Client: The site centres on a lysine that the antibody meets with two acidic side chains and a phenylalanine. The target is a DUF3343 domain-containing protein from a Clostridiaceae bacterium.

Target sequence: MKTYLITFSQTSQAIRGEGLLLDRGLSVKVIPLPSQIGAGCGICFRIQASELEEAGHCLREAGIEDIGIYEKTPKGYKEIER

Starting antibody Fv: VH: QVQLQESGPGLVKPSETLSLTCTVSGGSISSLYYEWGWIRQPPGKGLEWIGSISGKSFTDYNPSLKSRVTISVDTSKNQFSLKMNSMTAADTAVYYCARLGRTTVIPILLGLGNPFDYWGQGTLVTVSS VL: QSALTQPPSVSGAPGQRVAISCTGSSANFGAGFGVHWYQQLPRTAPKLLIYGNDKRPSGVPDRFSGSQSGTSASLVITGLQPEDEADYFCQSYDNNIEAIVFGTGTKVTVL

Predicted starting complex, target first:
């Protein structure tokens, strides 16, 4: 079962983003930013694959557009473009 | 105000599957502001996190147990459950269900690392032939 | 392998101060989650005592305090009372193994 990370450039965006996703009924798990990811604030969201597209859309609709999206792989994390 | 209660068999035979259920009252398991976890404690020993689940079935498992553990949620019954395969004597423990707490303080992210704020009373599971 | 290190026991007389250490590797500590502490009275479930290093839930007396620095955290009990005789466990999140980990536990004895 694939999971993804959403990263933010600023902590304030992550705080606002969590509230928006939770209000939309999406499952969000906040974890520290993995050391393998070189850019972003110190926290990020784990999101289920089935909810990733809706989560990304929700954040962008709210003006939170400077986000990174990463897929967990056996060797770490791979940034994906969407 | 939130209360959690474990239920299930207290005795399991070696190699069989443990099945436990936690019933939540005084709060909704479908709320995504909280998650729900299983923790165990062998007699006289420390605590081991087994896994946790959201109201939308988003799970996390202890990597050391992941191959034989399944946690599930039933929102219609306000319950979440643990199945653990291939039980051995080493799995004899008190099993707790607990809520991964968040405060009502804004912002809610300040509770990173999710403490367990409400616990069930625990249920002893003995693995014996 | 994945447990945080605590002393097995500490003791003190009523009214005294005791401190309990909780030590992780650099990877287990400072992952941004802080350290939580639990009190477990004999034959009962654990109860949240301190969260986020130093915050007390409602109902926890201010004689319990916590701190964290580097790879170590500390729980301090001042004005030790007989009812404080219990096991105490720390907890943190380990970002490298992606798991919640508990400390090995400390028995506090009130003399």
């Amino acid at each position: 079962m694939k999971t993804y990370l959403i990263t933010f450039s600023q902590t304030s965006q992550a705080i606002r983003g969590e509230g928006l996703l939770l209000d939309r009924g999406l499952s969000v798990k906040v974890i520290p930013l993995p050391s393998q990811i070189g850019a972003g604030c110190g926290i990020c969201f784990r999101i289920q694959a089935s909810e990733l597209e809706e989560a990304g859309h929700c954040l962008r609709e709210a003006g939170i557009e400077d986000i990174g999206i990463y897929e967990k792989t056996p060797k770490g994390y791979k940034e994906i473009e969407r | 105000q939130v209360q959690l209660q474990e239920s299930g068999p207290g005795l399991v035979k070696p190699s069989e599957t443990l099945s436990l259920t936690c019933t939540v009252s005084g709060g909704s398991i479908s709320s995504l502001y909280y998650e729900w976890g299983w923790i165990r404690q062998p007699p006289g020993k420390g605590l081991e996190w087994i896994g946790s689940i959201s109201g939308k079935s988003f799970t996390d498992y202890n990597p050391s147990l992941k191959s034989r553990v399944t946690i599930s949620v039933d929102t219609s019954k306000n319950q979440f459950s643990l199945k653990m395969n291939s039980m051995t004597a080493a799995d004899t423990a008190v099993y707790y269900c607990a809520r991964l707490g968040r405060t009502t303080v804004i912002p809610i992210l300040l509770g990173l690392g999710n403490p367990f704020d409400y616990w069930g009373q625990g249920t002893l599971v003995t693995v014996s032939s | 392998q994945s447990a945080l290190t605590q002393p097995p026991s500490v003791s003190g007389a009523p009214g005294q101060r005791v401190a309990i250490s909780c030590t992780g590797s650099s990877a287990n500590f400072g992952a941004g989650f802080g350290v939580h502490w639990y009190q477990q009275l004999p034959r009962t479930a654990p109860k949240l005592l301190i969260y986020g290093n130093d915050k007390r839930p409602s109902g926890v007396p201010d004689r319990f305090s916590g701190s964290q620095s580097g790879t170590s955290a500390s729980l301090v009990i001042t004005g030790l009372q007989p009812e404080d005789e219990a096991d105490y466990f720390c907890q943190s999140y380990d970002n490298n193994i992606e798991a919640i980990v508990f400390g090995t536990g400390t028995k506090v004895t009130v003399l």

Consultant: That is target K29, numbering sequentially along each chain. Every structure and outcome here is computed, and no affinity has been measured.

Client: Heavy-chain S57, in CDR-H2, grazes target Q48. Is S57N expected to keep, gain or lose binding?

Consultant: Likely to keep it. Asparagine also just grazes Q48, so this position probably contributes little. The starting sequence remains the working design.

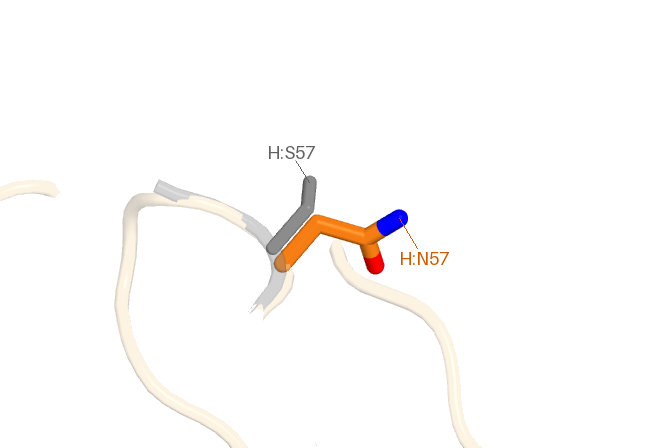
Heavy-chain S57N, with no target residue near enough to draw; close-ups show old side chains gray, new ones orange and target residues blue. These views use one predicted model apiece and draw its polar contacts as dashes; a bond that most other predictions lack is treated as absent in the text.

Client: Heavy-chain I108, in CDR-H3, rests against target E18. Might I108L be expected to bind more poorly?

Consultant: No; binding should be similar. Leucine only brushes E18, suggesting that this packing matters little. I108 stays.

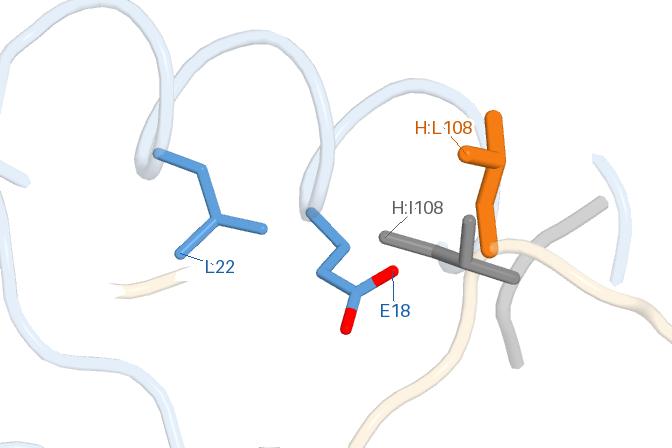
Heavy-chain I108L beside target E18 and L22.

Client: Heavy-chain F58, in CDR-H2, lies against target S27, K29, R46, I47 and Q48, with a backbone hydrogen bond to K29. With F58W, is binding tightened or loosened?

Consultant: Tightened, the prediction says. Tryptophan keeps those contacts and reaches target T3. Its broader ring plausibly covers the long lysine and arginine side chains better. W58 enters the working design.

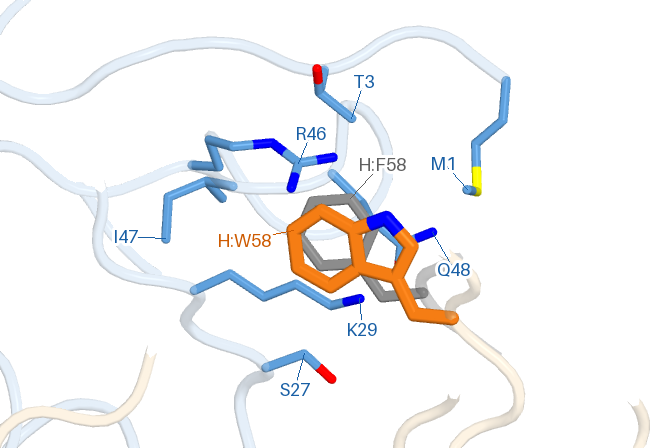
Heavy-chain F58W among target T3, S27, K29, R46, I47 and Q48.

Client: Heavy-chain T103, in CDR-H3, has no lasting target contact. Should T103I keep, gain or lose binding?

Consultant: Likely to lose a great deal. Isoleucine makes no lasting contact either. Heavy-chain Y33 loses its hydrogen bond to target D23, but the contacts offer no clear cause. T103 stays.

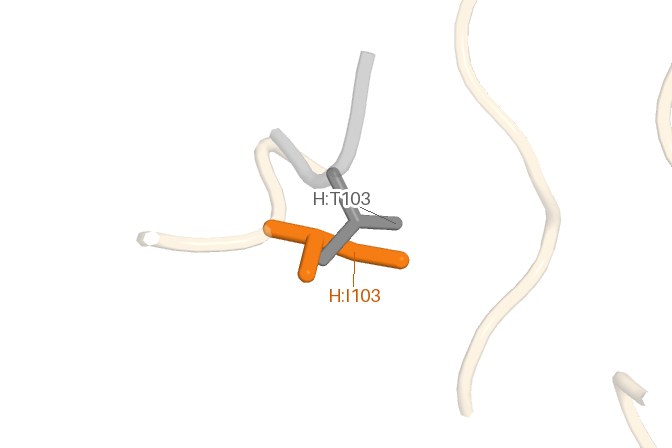
Heavy-chain T103I, with no target residue near enough to draw.

Client: Heavy-chain G111, in the same loop, skims target V30. Might G111D bind more poorly?

Consultant: Yes, much poorer binding is expected. Aspartate finds no steady partner, the pose shifts, and heavy-chain W58 loses its backbone bond to target K29. The loop may need glycine's flexibility, or may not tolerate charge here.

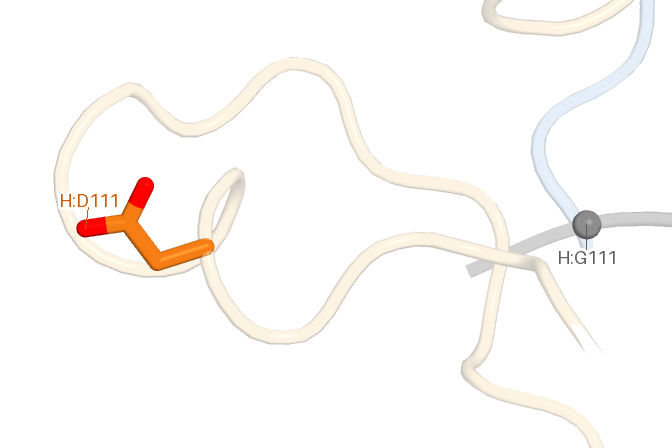
Heavy-chain G111D, with the old binder laid onto the new pose and no target residue near enough to draw.

Client: Heavy-chain L110 hydrogen-bonds through its backbone to target E18 and the backbone of V30. Does L110W tighten or loosen binding?

Consultant: Loosened, going by the model. Both bonds survive, but the ring adds no contact, and heavy-chain R102 loses its salt bridge to target E18. The bulk may disturb the loop, so L110 stays.

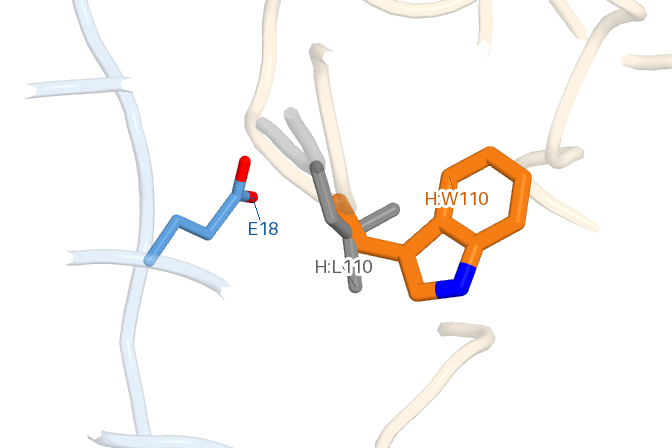
Heavy-chain L110W beside target E18.

Client: From that same backbone-bonded leucine, is heavy-chain L110T expected to keep, gain or lose binding?

Consultant: Likely to gain. Threonine retains the backbone bonds and adds hydrogen bonds to target E18 and the backbone of V28. A small hydroxyl side chain seems to satisfy polar groups that leucine and tryptophan cannot. The working design now carries W58 and T110.

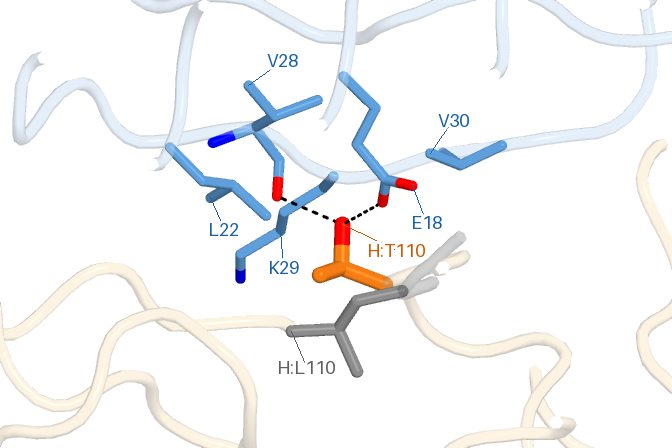
Heavy-chain L110T among target E18, L22, V28, K29 and V30.

Client: Heavy-chain W58 covers the target patch around K29 and R46. Might reverting it, W58F, bind more poorly?

Consultant: Yes, far poorer binding is expected. Phenylalanine touches the same residues, even T3, so reach alone cannot explain tryptophan's advantage. Heavy-chain T110 loses its backbone bond to target V30, hinting that the larger ring helps seat the whole interface.

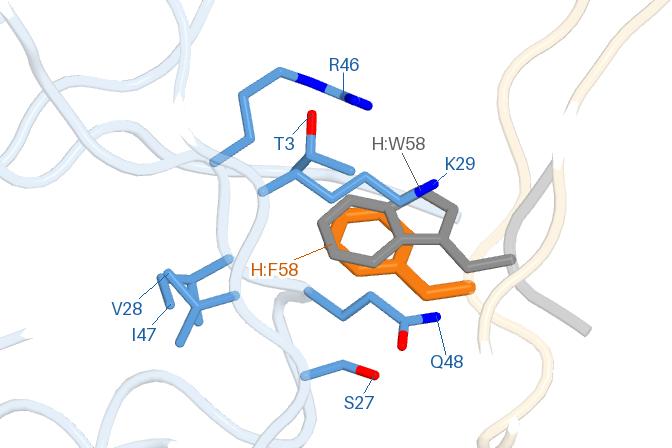
Heavy-chain W58F among target T3, S27, K29, R46, I47 and Q48.

Client: Heavy-chain L112, in CDR-H3, lightly touches target V30. With L112M, is binding tightened or loosened?

Consultant: Seemingly neither, as modelled. Methionine brushes target V30 and R46, and is probably an adequate hydrophobic stand-in. L112 stays.

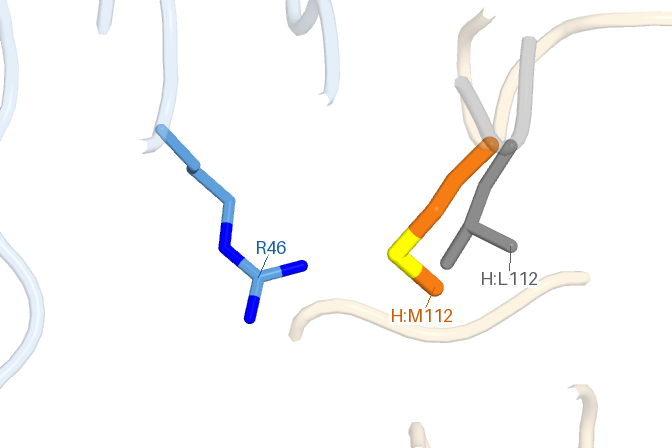
Heavy-chain L112M beside target R46.

Client: Back at heavy-chain W58, which spans target T3, S27, K29 and R46 to Q48, should W58M keep, gain or lose binding?

Consultant: Likely to lose heavily. Methionine meets only K29, R46 and Q48, and the backbone bond to K29 goes. A flexible hydrophobic chain apparently cannot replace the broad ring.

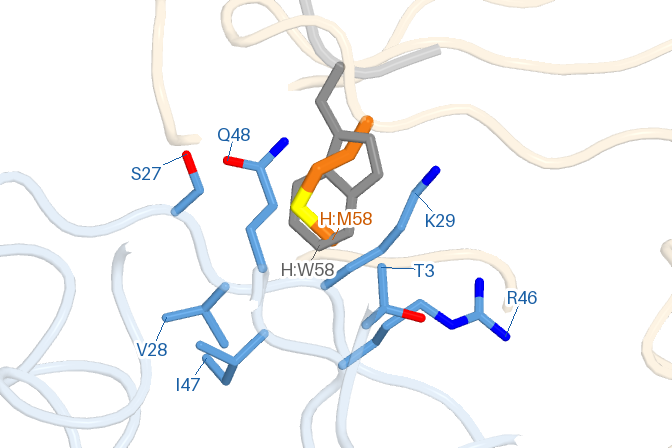
Heavy-chain W58M among target T3, S27, K29, R46, I47 and Q48.

Client: That tryptophan lies against the target's basic K29 and R46. Might heavy-chain W58D bind more poorly?

Consultant: Yes, poorer binding is expected, though the drop is smaller than with phenylalanine or methionine. Aspartate forms salt bridges with both residues, which may partly offset the lost packing. W58 stays.

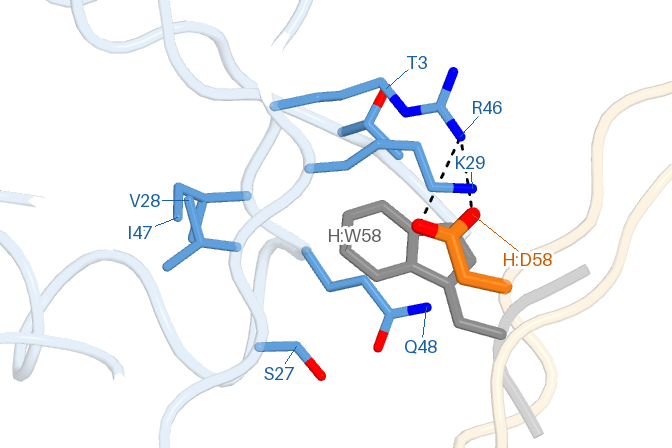
Heavy-chain W58D among target T3, S27, K29, R46, I47 and Q48.

Client: Heavy-chain I108 now only skims target I15 and E18. Does I108V tighten or loosen binding?

Consultant: Neither, by the look of the prediction. Valine just grazes E18. Like the leucine mutant, it suggests a tolerant, peripheral position. I108 stays.

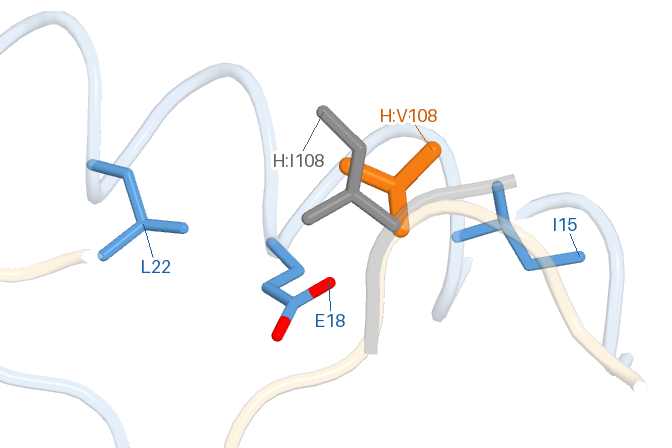
Heavy-chain I108V near target I15, E18 and L22.

Client: Heavy-chain L112 still brushes target V30. Is L112D expected to keep, gain or lose binding?

Consultant: Likely to lose. Aspartate holds no steady contact, the pose moves, and heavy-chain W58 leaves target S27. Since methionine is tolerated, the loop probably prefers a hydrophobic residue here.

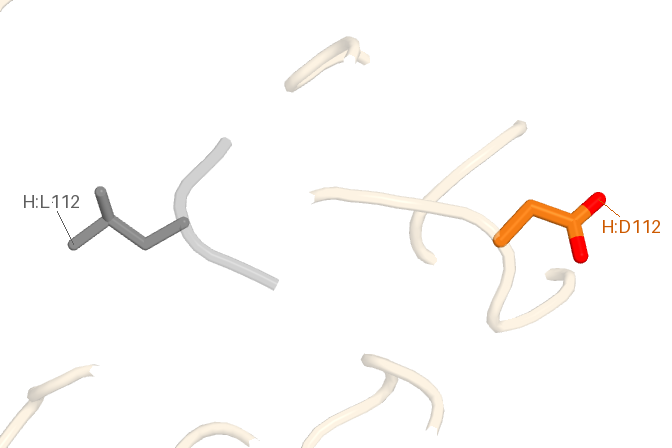
Heavy-chain L112D, with the old binder laid onto the new pose and no target residue near enough to draw.

Client: Heavy-chain Y33, in CDR-H1, leans on target L22 and hydrogen-bonds to D23. Might Y33W bind more poorly?

Consultant: Yes, poorer binding is expected. Tryptophan keeps the L22 contact but not the D23 bond. The missing hydroxyl or the extra bulk could be responsible. Y33 stays.

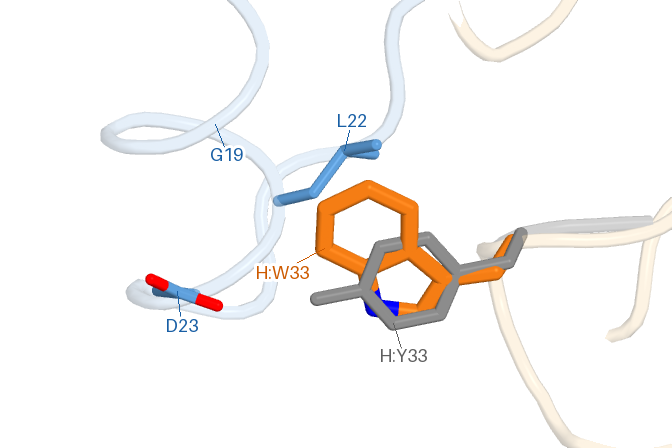
Heavy-chain Y33W beside target G19, L22 and D23.

Client: Heavy-chain S54, in CDR-H2, initially hydrogen-bonds to target S27 but has no steady partner in the working design. With S54L, is binding tightened or loosened?

Consultant: Tightened, according to the model. Leucine settles against target K29, probably along its hydrocarbon stem, and heavy-chain W58 gains contact with target V28. That packing seems to outweigh losing the bonds from heavy-chain Y33 to target D23 and from heavy-chain K56 to target G25 and E51. L54 joins the working design.

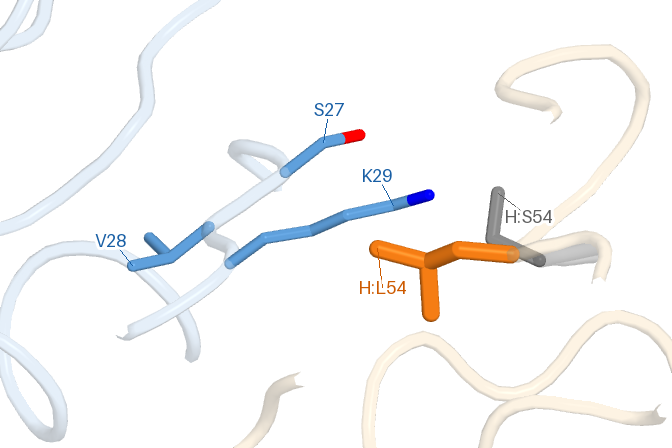
Heavy-chain S54L beside target S27, V28 and K29.

Client: Heavy-chain T103 still has no lasting target contact. In this background, should T103I keep, gain or lose binding?

Consultant: Likely to keep it. Isoleucine again finds no partner. The earlier large penalty may depend on the surrounding sequence, though the contacts do not show how. T103 stays.

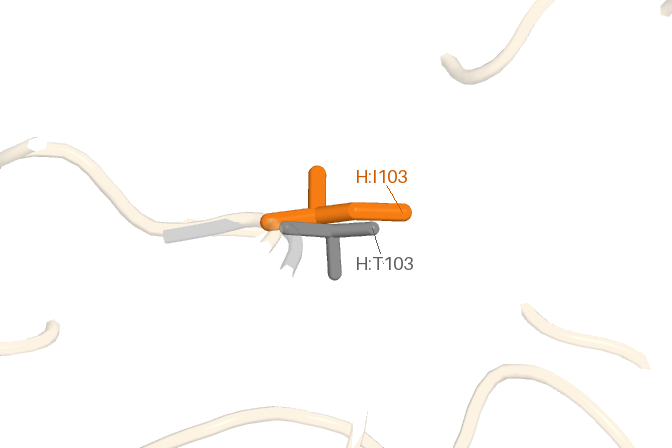
Heavy-chain T103I in the updated background, with no target residue near enough to draw.

Client: Heavy-chain S52, in CDR-H2, also lacks a steady target contact. Might S52Y bind more poorly?

Consultant: Yes, much poorer binding is expected. Tyrosine merely grazes target K29, and heavy-chain L109 loses contact with target V30. The ring may crowd an already well-filled region. S52 stays.

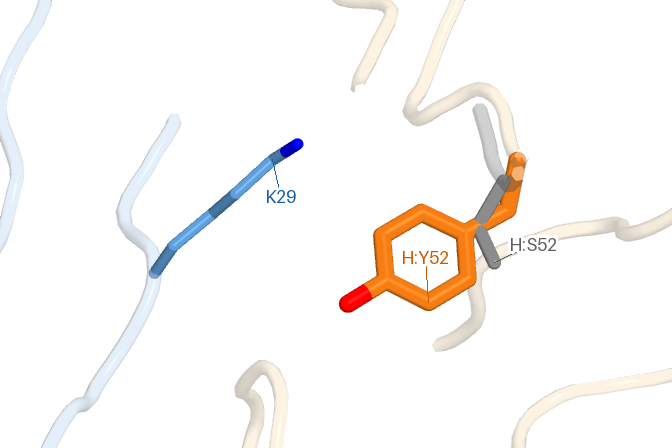
Heavy-chain S52Y beside target K29.

Client: Which design comes out best overall?

Consultant: The one carrying heavy-chain S54L, F58W and L110T. It is predicted to bind far better than the start, with a confidently modelled interface.

Final sequence: VH: QVQLQESGPGLVKPSETLSLTCTVSGGSISSLYYEWGWIRQPPGKGLEWIGSILGKSWTDYNPSLKSRVTISVDTSKNQFSLKMNSMTAADTAVYYCARLGRTTVIPILTGLGNPFDYWGQGTLVTVSS VL: QSALTQPPSVSGAPGQRVAISCTGSSANFGAGFGVHWYQQLPRTAPKLLIYGNDKRPSGVPDRFSGSQSGTSASLVITGLQPEDEADYFCQSYDNNIEAIVFGTGTKVTVL

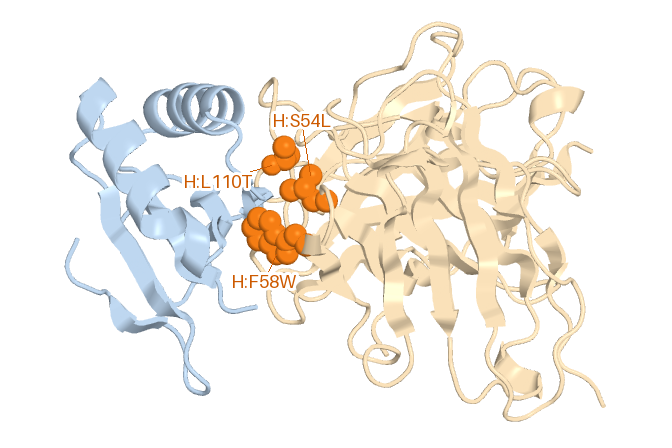
The final complex, with the target pale blue, the binder pale orange and the substituted side chains as orange spheres.

Client: What does this target want from a binder?

Consultant: The predictions favor surrounding target K29 with both packing and charge: heavy-chain tryptophan at 58, leucine at 54, and the acidic E35 and D60, the latter also pairing with target R46. In CDR-H3 they favor a small hydroxyl residue, T110, bonding to target E18 and the V28 and V30 backbone, while heavy-chain R102 pairs with E18. Heavy-chain Y33 covers target L22. Light-chain F33, Y93 and N95 gather around target P32, and light-chain E98 pairs with target K72, though no substitution tests these light-chain contacts.

On the heavy chain, the predictions tolerate conservative substitutions at 57, 108 and 112. They disfavor phenylalanine, methionine or aspartate at 58, aspartate at 111 or 112, tryptophan at 33 or 110, and tyrosine at 52.